# Mutating a minibinder against a Bacteroidota NTF2 family protein

The target is a nuclear transport factor 2 family protein from Bacteroidota. Its binding site combined a strand edge, a helix with the loop after it, and a sheet surface bearing aromatic and basic side chains.

Target sequence: MKKFSFIISILFVSISSNAQSDASTIRDIETVCNYYLIGGTNGDSIMYSKAFAPDGQMRFVRNDTLFNVSLKDFMARMKNSGIKQNRTTKIENIQVFGTAATAKLTIEYPTFFYHDIMGLLKTKDGWKIVSKIFYREDKTK

Starting binder, 65 residues: EKVINIKFDDDDEEFDDSFLDQAIFYLLSDDDIDAVRDDDGNVTLIITKETIAKMRAKYEALLKQ

Computed backbone of the complex, before any changes:
Amino acid sequence: MKKFSFIISILFVSISSNAQSDASTIRDIETVCNYYLIGGTNGDSIMYSKAFAPDGQMRFVRNDTLFNVSLKDFMARMKNSGIKQNRTTKIENIQVFGTAATAKLTIEYPTFFYHDIMGLLKTKDGWKIVSKIFYREDKTK
Amino acid sequence: EKVINIKFDDDDEEFDDSFLDQAIFYLLSDDDIDAVRDDDGNVTLIITKETIAKMRAKYEALLKQ
């Protein structure tokens, strides 16, 4: 009885702590991803800049060549226009490993998608995107 | 060389979010971009005001499609 109760209590506390921590952490990461997604959709460079660590990098491949743009340079070029983009966005998957995470984002434009794979780290200032890799998928028509 | 870096020469120019991603994707034409090679052989493509003007014209043409 007491031994079984301790096992159940430990399991329940562990499950509750992990579940609650995981859920809260996932919401925090979603908030950070939405700074990027909603900020970008609404032309809100102030919100957009909350998503990224200044030392982060964006990378992509074109014609078998690897390219790099610093997220600092990328963010510094963002106009605070207030002009809404004709796109929809979606957070597909979030995986958390302690202070590291990944998030898959889909951005749909009328003629193509962006598929973003974000690397995130938990800093003293909260979760930040430190890596953006992406692929553009053209729609057939 | 393993990675080509992209740098912006001028901090004054600002973009819409969709312009930046699309322009970077379409900017990969070698004809539009200056290249600098460091001592280790890394290549950096420099985005000048002239290059930005060409990118903006391409982007605006895309928006009309």
């Amino acid at each position: 009885m007491k031994k079984f109760s301790f096992i159940i209590s430990i399991l329940f506390v562990s499950i509750s702590s992990n579940a609650q921590s995981d859920a809260s952490t996932i919401r925090d990461i979603e908030t950070v991803c939405n700074y990027y997604l909603i900020g970008g959709t609404n032309g809100d460079s102030i919100m957009y800049s909350k998503a990224f660590a200044p030392d982060g990098q964006m990378r992509f491949v074109r014609n078998d060549t690897l390219f790099n743009v610093s997220l600092k340079d990328f963010m510094a070029r963002m106009k605070n226009s207030g002009i809404k983009q004709n796109r929809t966005t979606k957070i597909e998957n979030i995986q958390v490993f302690g202070t590291a995470a990944t998030a898959k984002l889909t951005i749909e434009y009328p003629t193509f998608f962006y598929h973003d794979i974000m690397g995130l780290l938990k800093t003293k200032d909260g979760w930040k995107i430190v890596s953006k890799i992406f692929y553009r998928e053209d729609k057939t028509k | 060389e393993k990675v080509i870096n992209i740098k912006f020469d001028d901090d004054d120019e600002e973009f819409d979010d969709s312009f930046l991603d699309q322009a970077i994707f379409y900017l990969l034409s070698d004809d539009d971009i200056d290249a600098v090679r460091d001592d280790d052989g890394n290549v950096t493509l420099i985005i000048t005001k002239e290059t930005i003007a060409k990118m903006r014209a391409k982007y605006e043409a895309l928006l009309k499609q």

The structures and every binding outcome described here were computed, not measured. Each mutant was compared with the template, meaning the best design up to that point.

## I6H

Binder I6, in the first strand, lay against target F60, F67 and V69 and shared a backbone hydrogen bond with N68. Histidine here was expected to reduce affinity, and the mutant could not be placed on the target with confidence. A polar ring probably suited this hydrophobic patch less than isoleucine, whose branched side chain also favors strands.

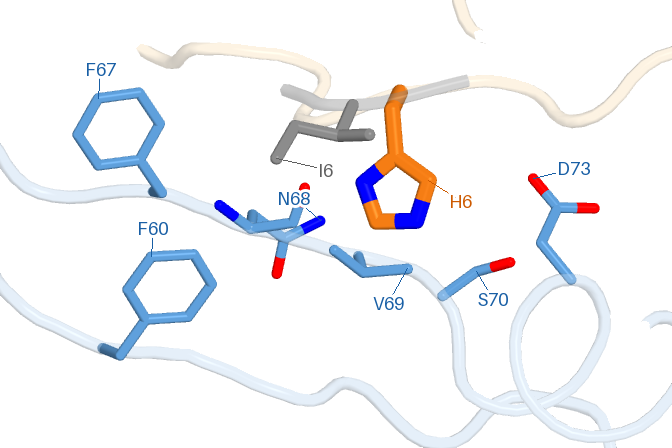
I6H overlaid on the template's pose near target F60, F67, N68 and V69, with the old side chain gray, the new one orange and target residues blue. Here and below, any dashes link polar atoms that lie close in one sampled model; only those that persist from model to model count as bonds in the text.

## F8R

Further along that strand, binder F8 rested against target R77. The change to arginine brought a predicted loss, with no reliable binding pose. An aromatic ring can lie favorably against an arginine, whereas a second positive charge would likely repel it.

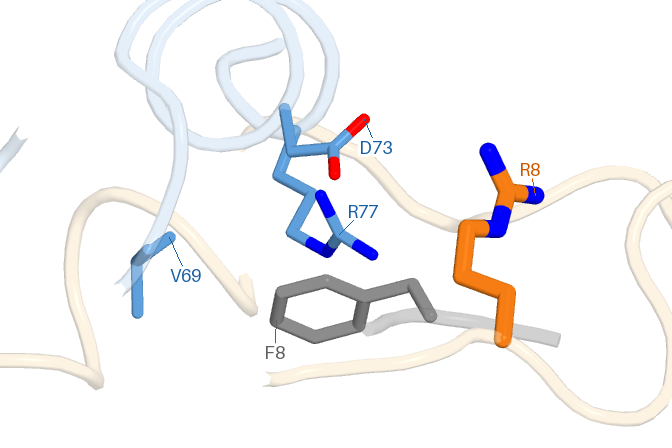
F8R with target V69, D73 and R77.

## E14P

Binder E14, a loop residue, touched target K79. With proline in its place, predicted affinity was essentially unchanged, and the template was retained. P14 contacted R77, M78 and K79. Binder K7 gained a salt bridge to target D73 and binder D12 a backbone hydrogen bond to R77, while binder D10 and L28 lost hydrogen bonds to the target. These shifts may have cancelled out.

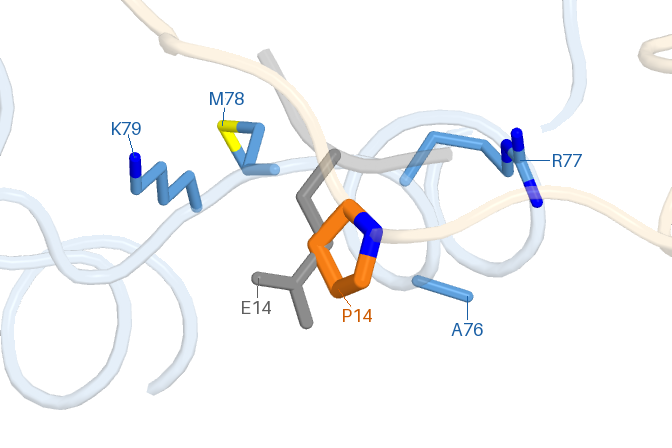
E14P with target R77, M78 and K79.

## E14D+F15K

Binder E14 touched target K79, while its neighbor F15 leaned on R77 and made backbone hydrogen bonds with R77 and K79. The pair of mutations was predicted to destabilize the complex, leaving the pose uncertain. A lysine between two basic target residues was a plausible cause, although the shorter acid at 14 could have contributed.

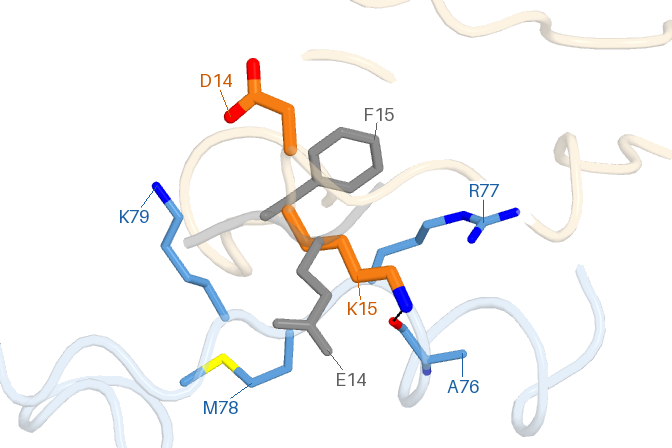
E14D+F15K with target R77, M78 and K79.

## K2A

Near the binder's N-terminus, K2 only grazed target L66. Predicted affinity fell with alanine, and no dependable pose emerged. So marginal a contact did not explain the loss.

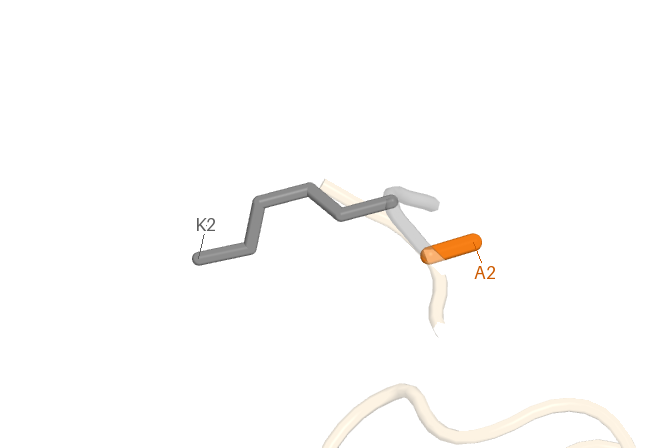
K2A overlaid on the template's pose, with no target residue near enough to draw.

## F8D+D16Y

Binder F8 sat against target R77, and loop residue D16 brushed M78, K79, S81 and Q85. The modelled interface deteriorated, and the binder's position became uncertain. Both charged replacements of F8 had now accompanied a loss, which suggested that the ring mattered, though D16Y could have shared the blame here.

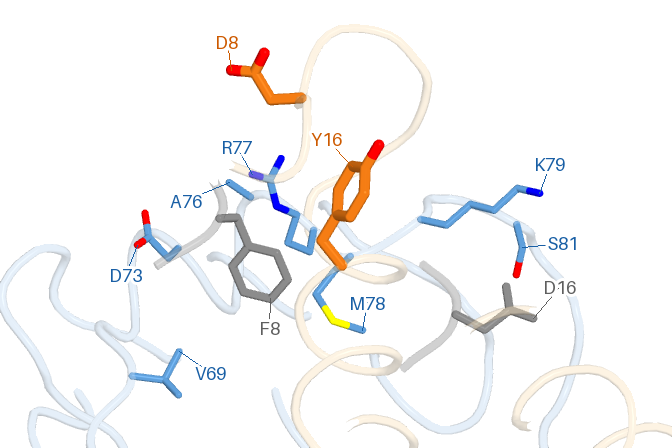
F8D+D16Y overlaid on the template's pose near target D73, R77, M78, K79 and S81.

## D30P

Binder D30 lay in a loop beyond the first helix and had no lasting contact with the target. Proline was expected to enhance affinity, and this mutant became the template. P30 made no stable contact either, and two hydrogen bonds disappeared, from binder D17 to target Y48 and from binder Q22 to target Y114. The contacts therefore did not account for the gain. Proline may have stiffened the loop in a useful shape.

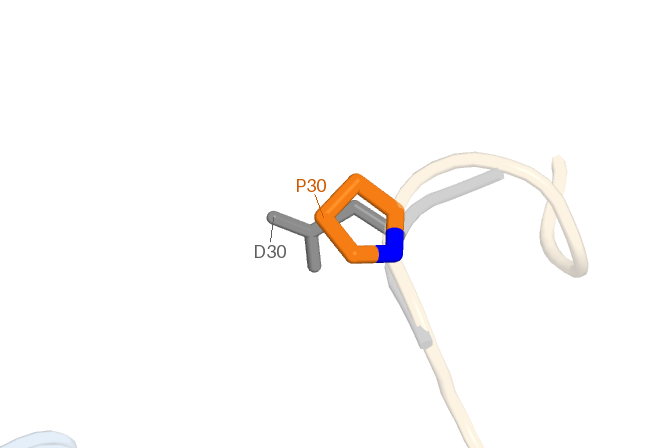
D30P, with no target residue near enough to draw.

## D12V+F15I

Binder D12 made only glancing contact with target R77, and F15 formed backbone hydrogen bonds with R77 and K79. Together the mutations gave a large predicted gain, and both joined D30P in the template.

V12 remained peripheral. I15 kept the backbone bond to R77 and nestled against that residue, but gave up the bond to K79. In the first strand, binder V3 now reached target R59 and binder F8 reached target D73. The loop may have settled in a way that seated the binder better, but this mutant alone could not divide the credit.

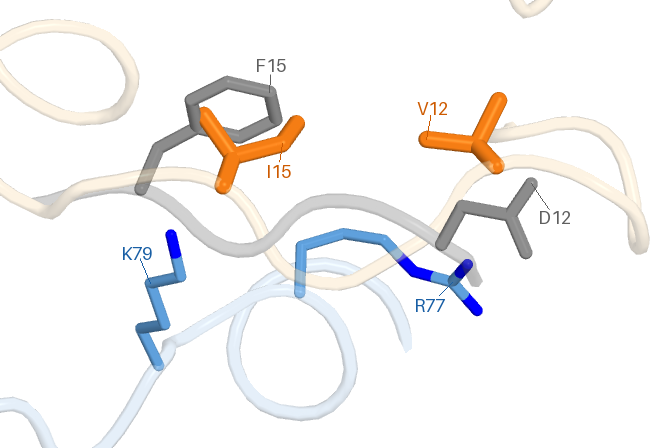
D12V+F15I with target R77 and K79.

## S18F

Binder S18, early in the first helix, lightly touched target Q85. Phenylalanine was predicted to destabilize the complex severely. F18 did reach Q85, Y109 and F112, but binder D21 lost its hydrogen bonds to Q85 and Y114, and I15 no longer lay against R77. The ring probably crowded a space already used by neighboring helix residues, so its extra contacts came at a cost.

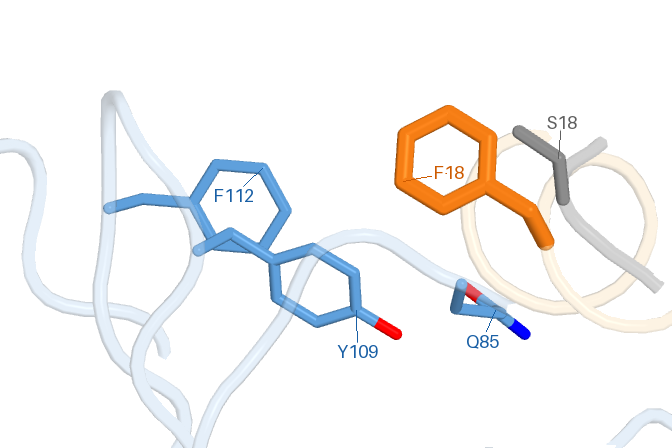
S18F with target Q85, Y109 and F112.

## Q22E

In the same helix, binder Q22 hydrogen-bonded to target Q85, lay against Y109 and F112, and had a backbone-mediated hydrogen bond with R136. Predicted affinity fell sharply with glutamate. E22 formed a salt bridge to R136 in place of that whole set of contacts, and binder E14 and I15 lost their packing against R77. A neutral amide, able to donate as well as accept hydrogen bonds, likely fitted this partly aromatic site better than a charge.

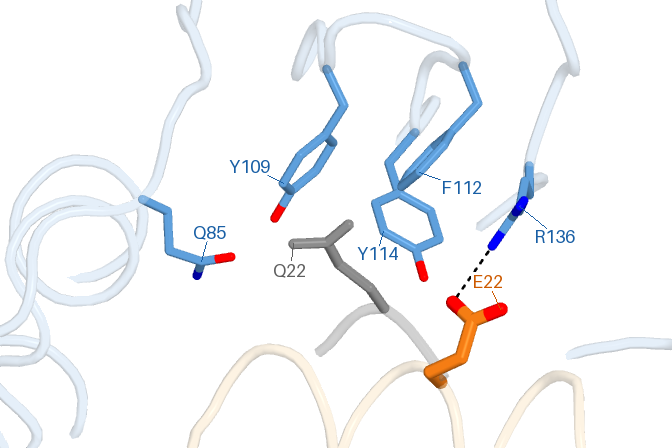
Q22E with target Q85, Y109, F112 and R136.

## F25P

In this template, binder F25 sat among target M58, F60, V69 and F74. Proline produced a large predicted loss. P25 touched only F134, abandoning the hydrophobic cluster. It was probably too small to fill that space, and its missing backbone NH may also have disturbed the helix.

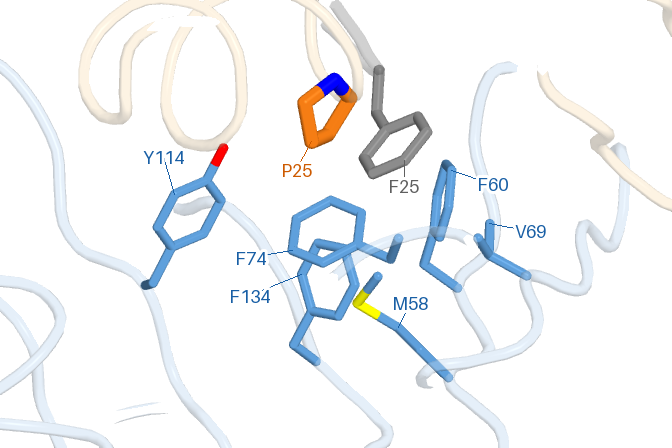
F25P with target M58, F60, V69, F74 and F134.

## I15F

Binder I15 lay against target R77 and shared a backbone hydrogen bond with it. Restoring phenylalanine, with V12 still present, was expected to reduce affinity greatly. F15 kept both contacts and regained the backbone bond to K79, while binder L20 lost touch with R77. This reversal showed that isoleucine mattered in this template, perhaps because its compact, branched shape let the loop and helix fit around R77 together. It did not establish what V12 contributed.

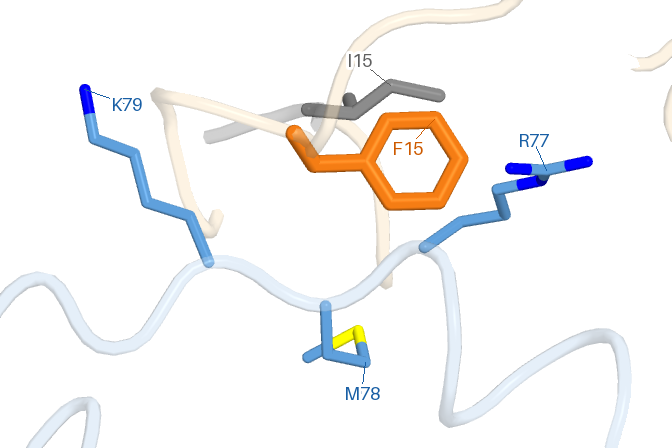
I15F with target R77, M78 and K79.

## D16E+L62E

Binder D16 just reached target K79, while L62, in the second helix, had no persistent target contact. The modelled interface deteriorated markedly. E16 stayed marginal, E62 found no partner, and I15 lost its packing on R77. The direct contacts explained little. Losing the leucine might have weakened the binder's own fold, but the two mutations were not separated.

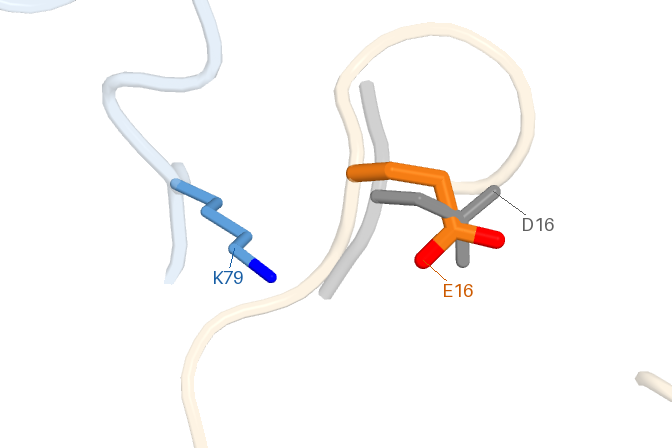
D16E with target K79.

## L28R

Just past the first helix, binder L28 rested on target F60. With arginine, predicted affinity dropped steeply. R28 lay against target R62 instead, bringing two positive charges together, and binder E14 lost contact with R77 and M78. Charge repulsion and the missing hydrophobic contact were both likely causes.

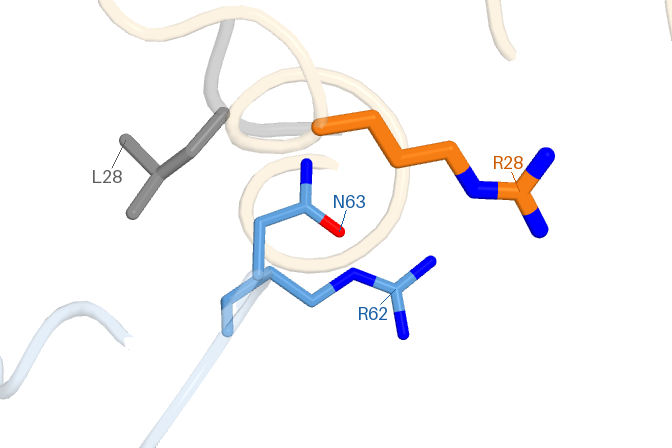
L28R near target R62 and N63, with the template binder overlaid on the mutant's pose.

## E14P+D21L

Binder E14 now contacted target R77, M78 and K79, and D21 made hydrogen bonds with Q85 and Y114. The combination gave a predicted loss. P14 kept R77 and K79 but not M78, while L21 traded the hydrogen bonds for contact with F74. Since E14P had been neutral earlier, D21L was the stronger suspect, although that comparison used a different template.

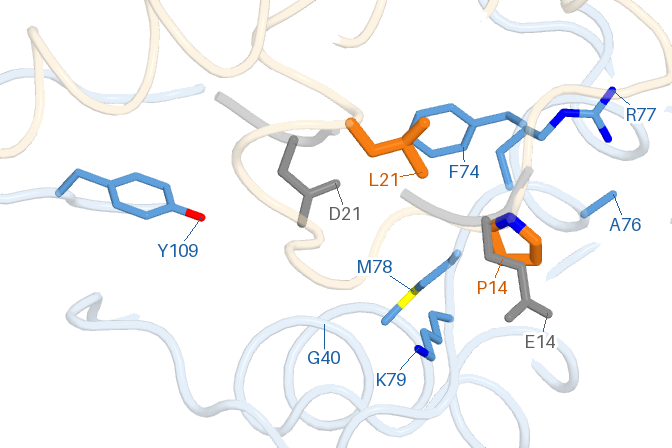
E14P+D21L with target F74, R77, M78, K79 and Y109.

## F19E+L62E

Neither binder F19, in the first helix, nor L62 had a steady partner on the target. Making both glutamate was predicted to destabilize the complex substantially. The binder shifted, and E62 formed a salt bridge with target R136, while E19 stayed out of contact. Binder F8 left D73, and E14 lost its packing on R77 and M78. The two hydrophobic residues may have supported the binder's fold. L62E had now appeared in two large losses, but never alone.

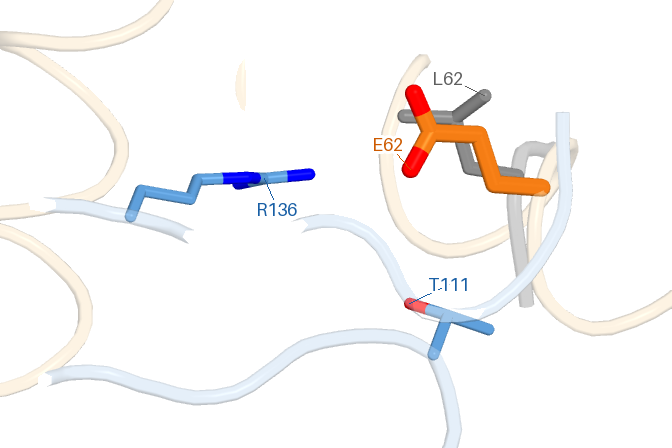
L62E near target T111 and R136, with the template binder overlaid on the mutant's pose.

## D9T

Binder D9, in the first strand, had only a faint contact with target R77. Threonine was expected to reduce affinity considerably. T9 gained a backbone hydrogen bond to R77, but binder E14 and I15 lost their packing there. The aspartate may have shaped the following loop or helped attract this basic region.

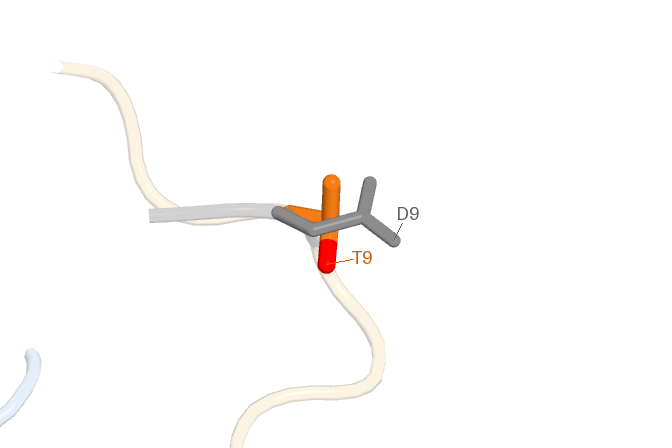
D9T, with no target residue near enough to draw.

## L45F

Binder L45, in the third strand, leaned on target F67. Predicted affinity fell with phenylalanine. F45 still touched F67, but binder V3 lost contact with R59 and I15 its packing on R77. The larger ring may have nudged the binder out of position.

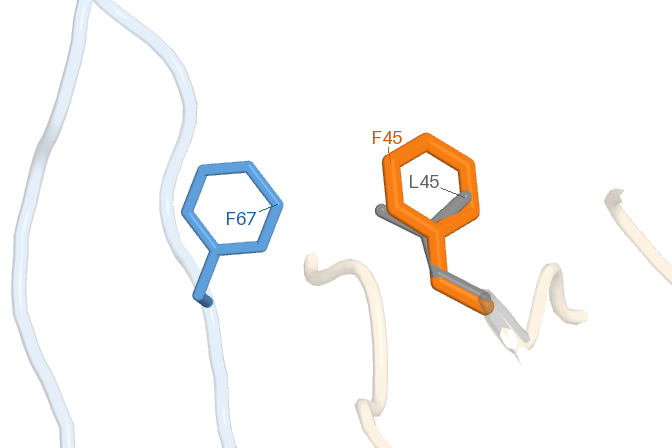
L45F with target F67.

## The resulting design

The best design was D12V+F15I+D30P, with a large predicted gain over the start and a confidently modelled interface.

Final binder: EKVINIKFDDDVEEIDDSFLDQAIFYLLSPDDIDAVRDDDGNVTLIITKETIAKMRAKYEALLKQ

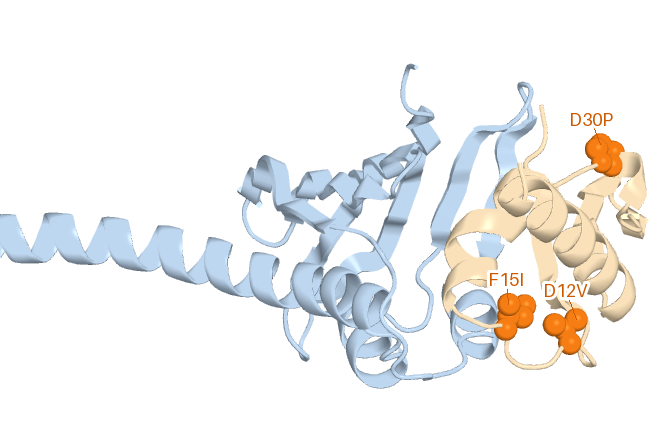
The final complex, with the target pale blue, the binder pale orange and the mutated side chains as orange spheres.

## What the predictions favored

The modelled interface rested on a strand pairing, with binder I4 and I6 bonding to the backbone of target L66 and N68. Around it, the predictions favored hydrophobic side chains: isoleucine at binder position 6, phenylalanine at 25, and leucine at 28 and 45, covering target M58, F60, F67, V69 and F74.

Target R77 was best met by nonpolar groups, with an aromatic ring at binder position 8, isoleucine at 15 and L20 alongside. Near target Q85, the predictions favored a small residue at binder position 18, neutral glutamine at 22 and, less certainly, aspartate at 21. Away from the main contacts, they preferred lysine at 2, aspartate at 9 and proline at 30.

The changes to avoid were positive charges beside target R62 or R77, extra bulk at binder positions 15, 18 and 45, and proline at 25. Replacing hydrophobic residues outside the interface with acids also looked risky. New salt bridges to target R136 and the backbone bond from binder position 15 to target K79 recurred in mutants with lower predicted affinity, so an added polar contact was a poor guide when the surrounding packing suffered.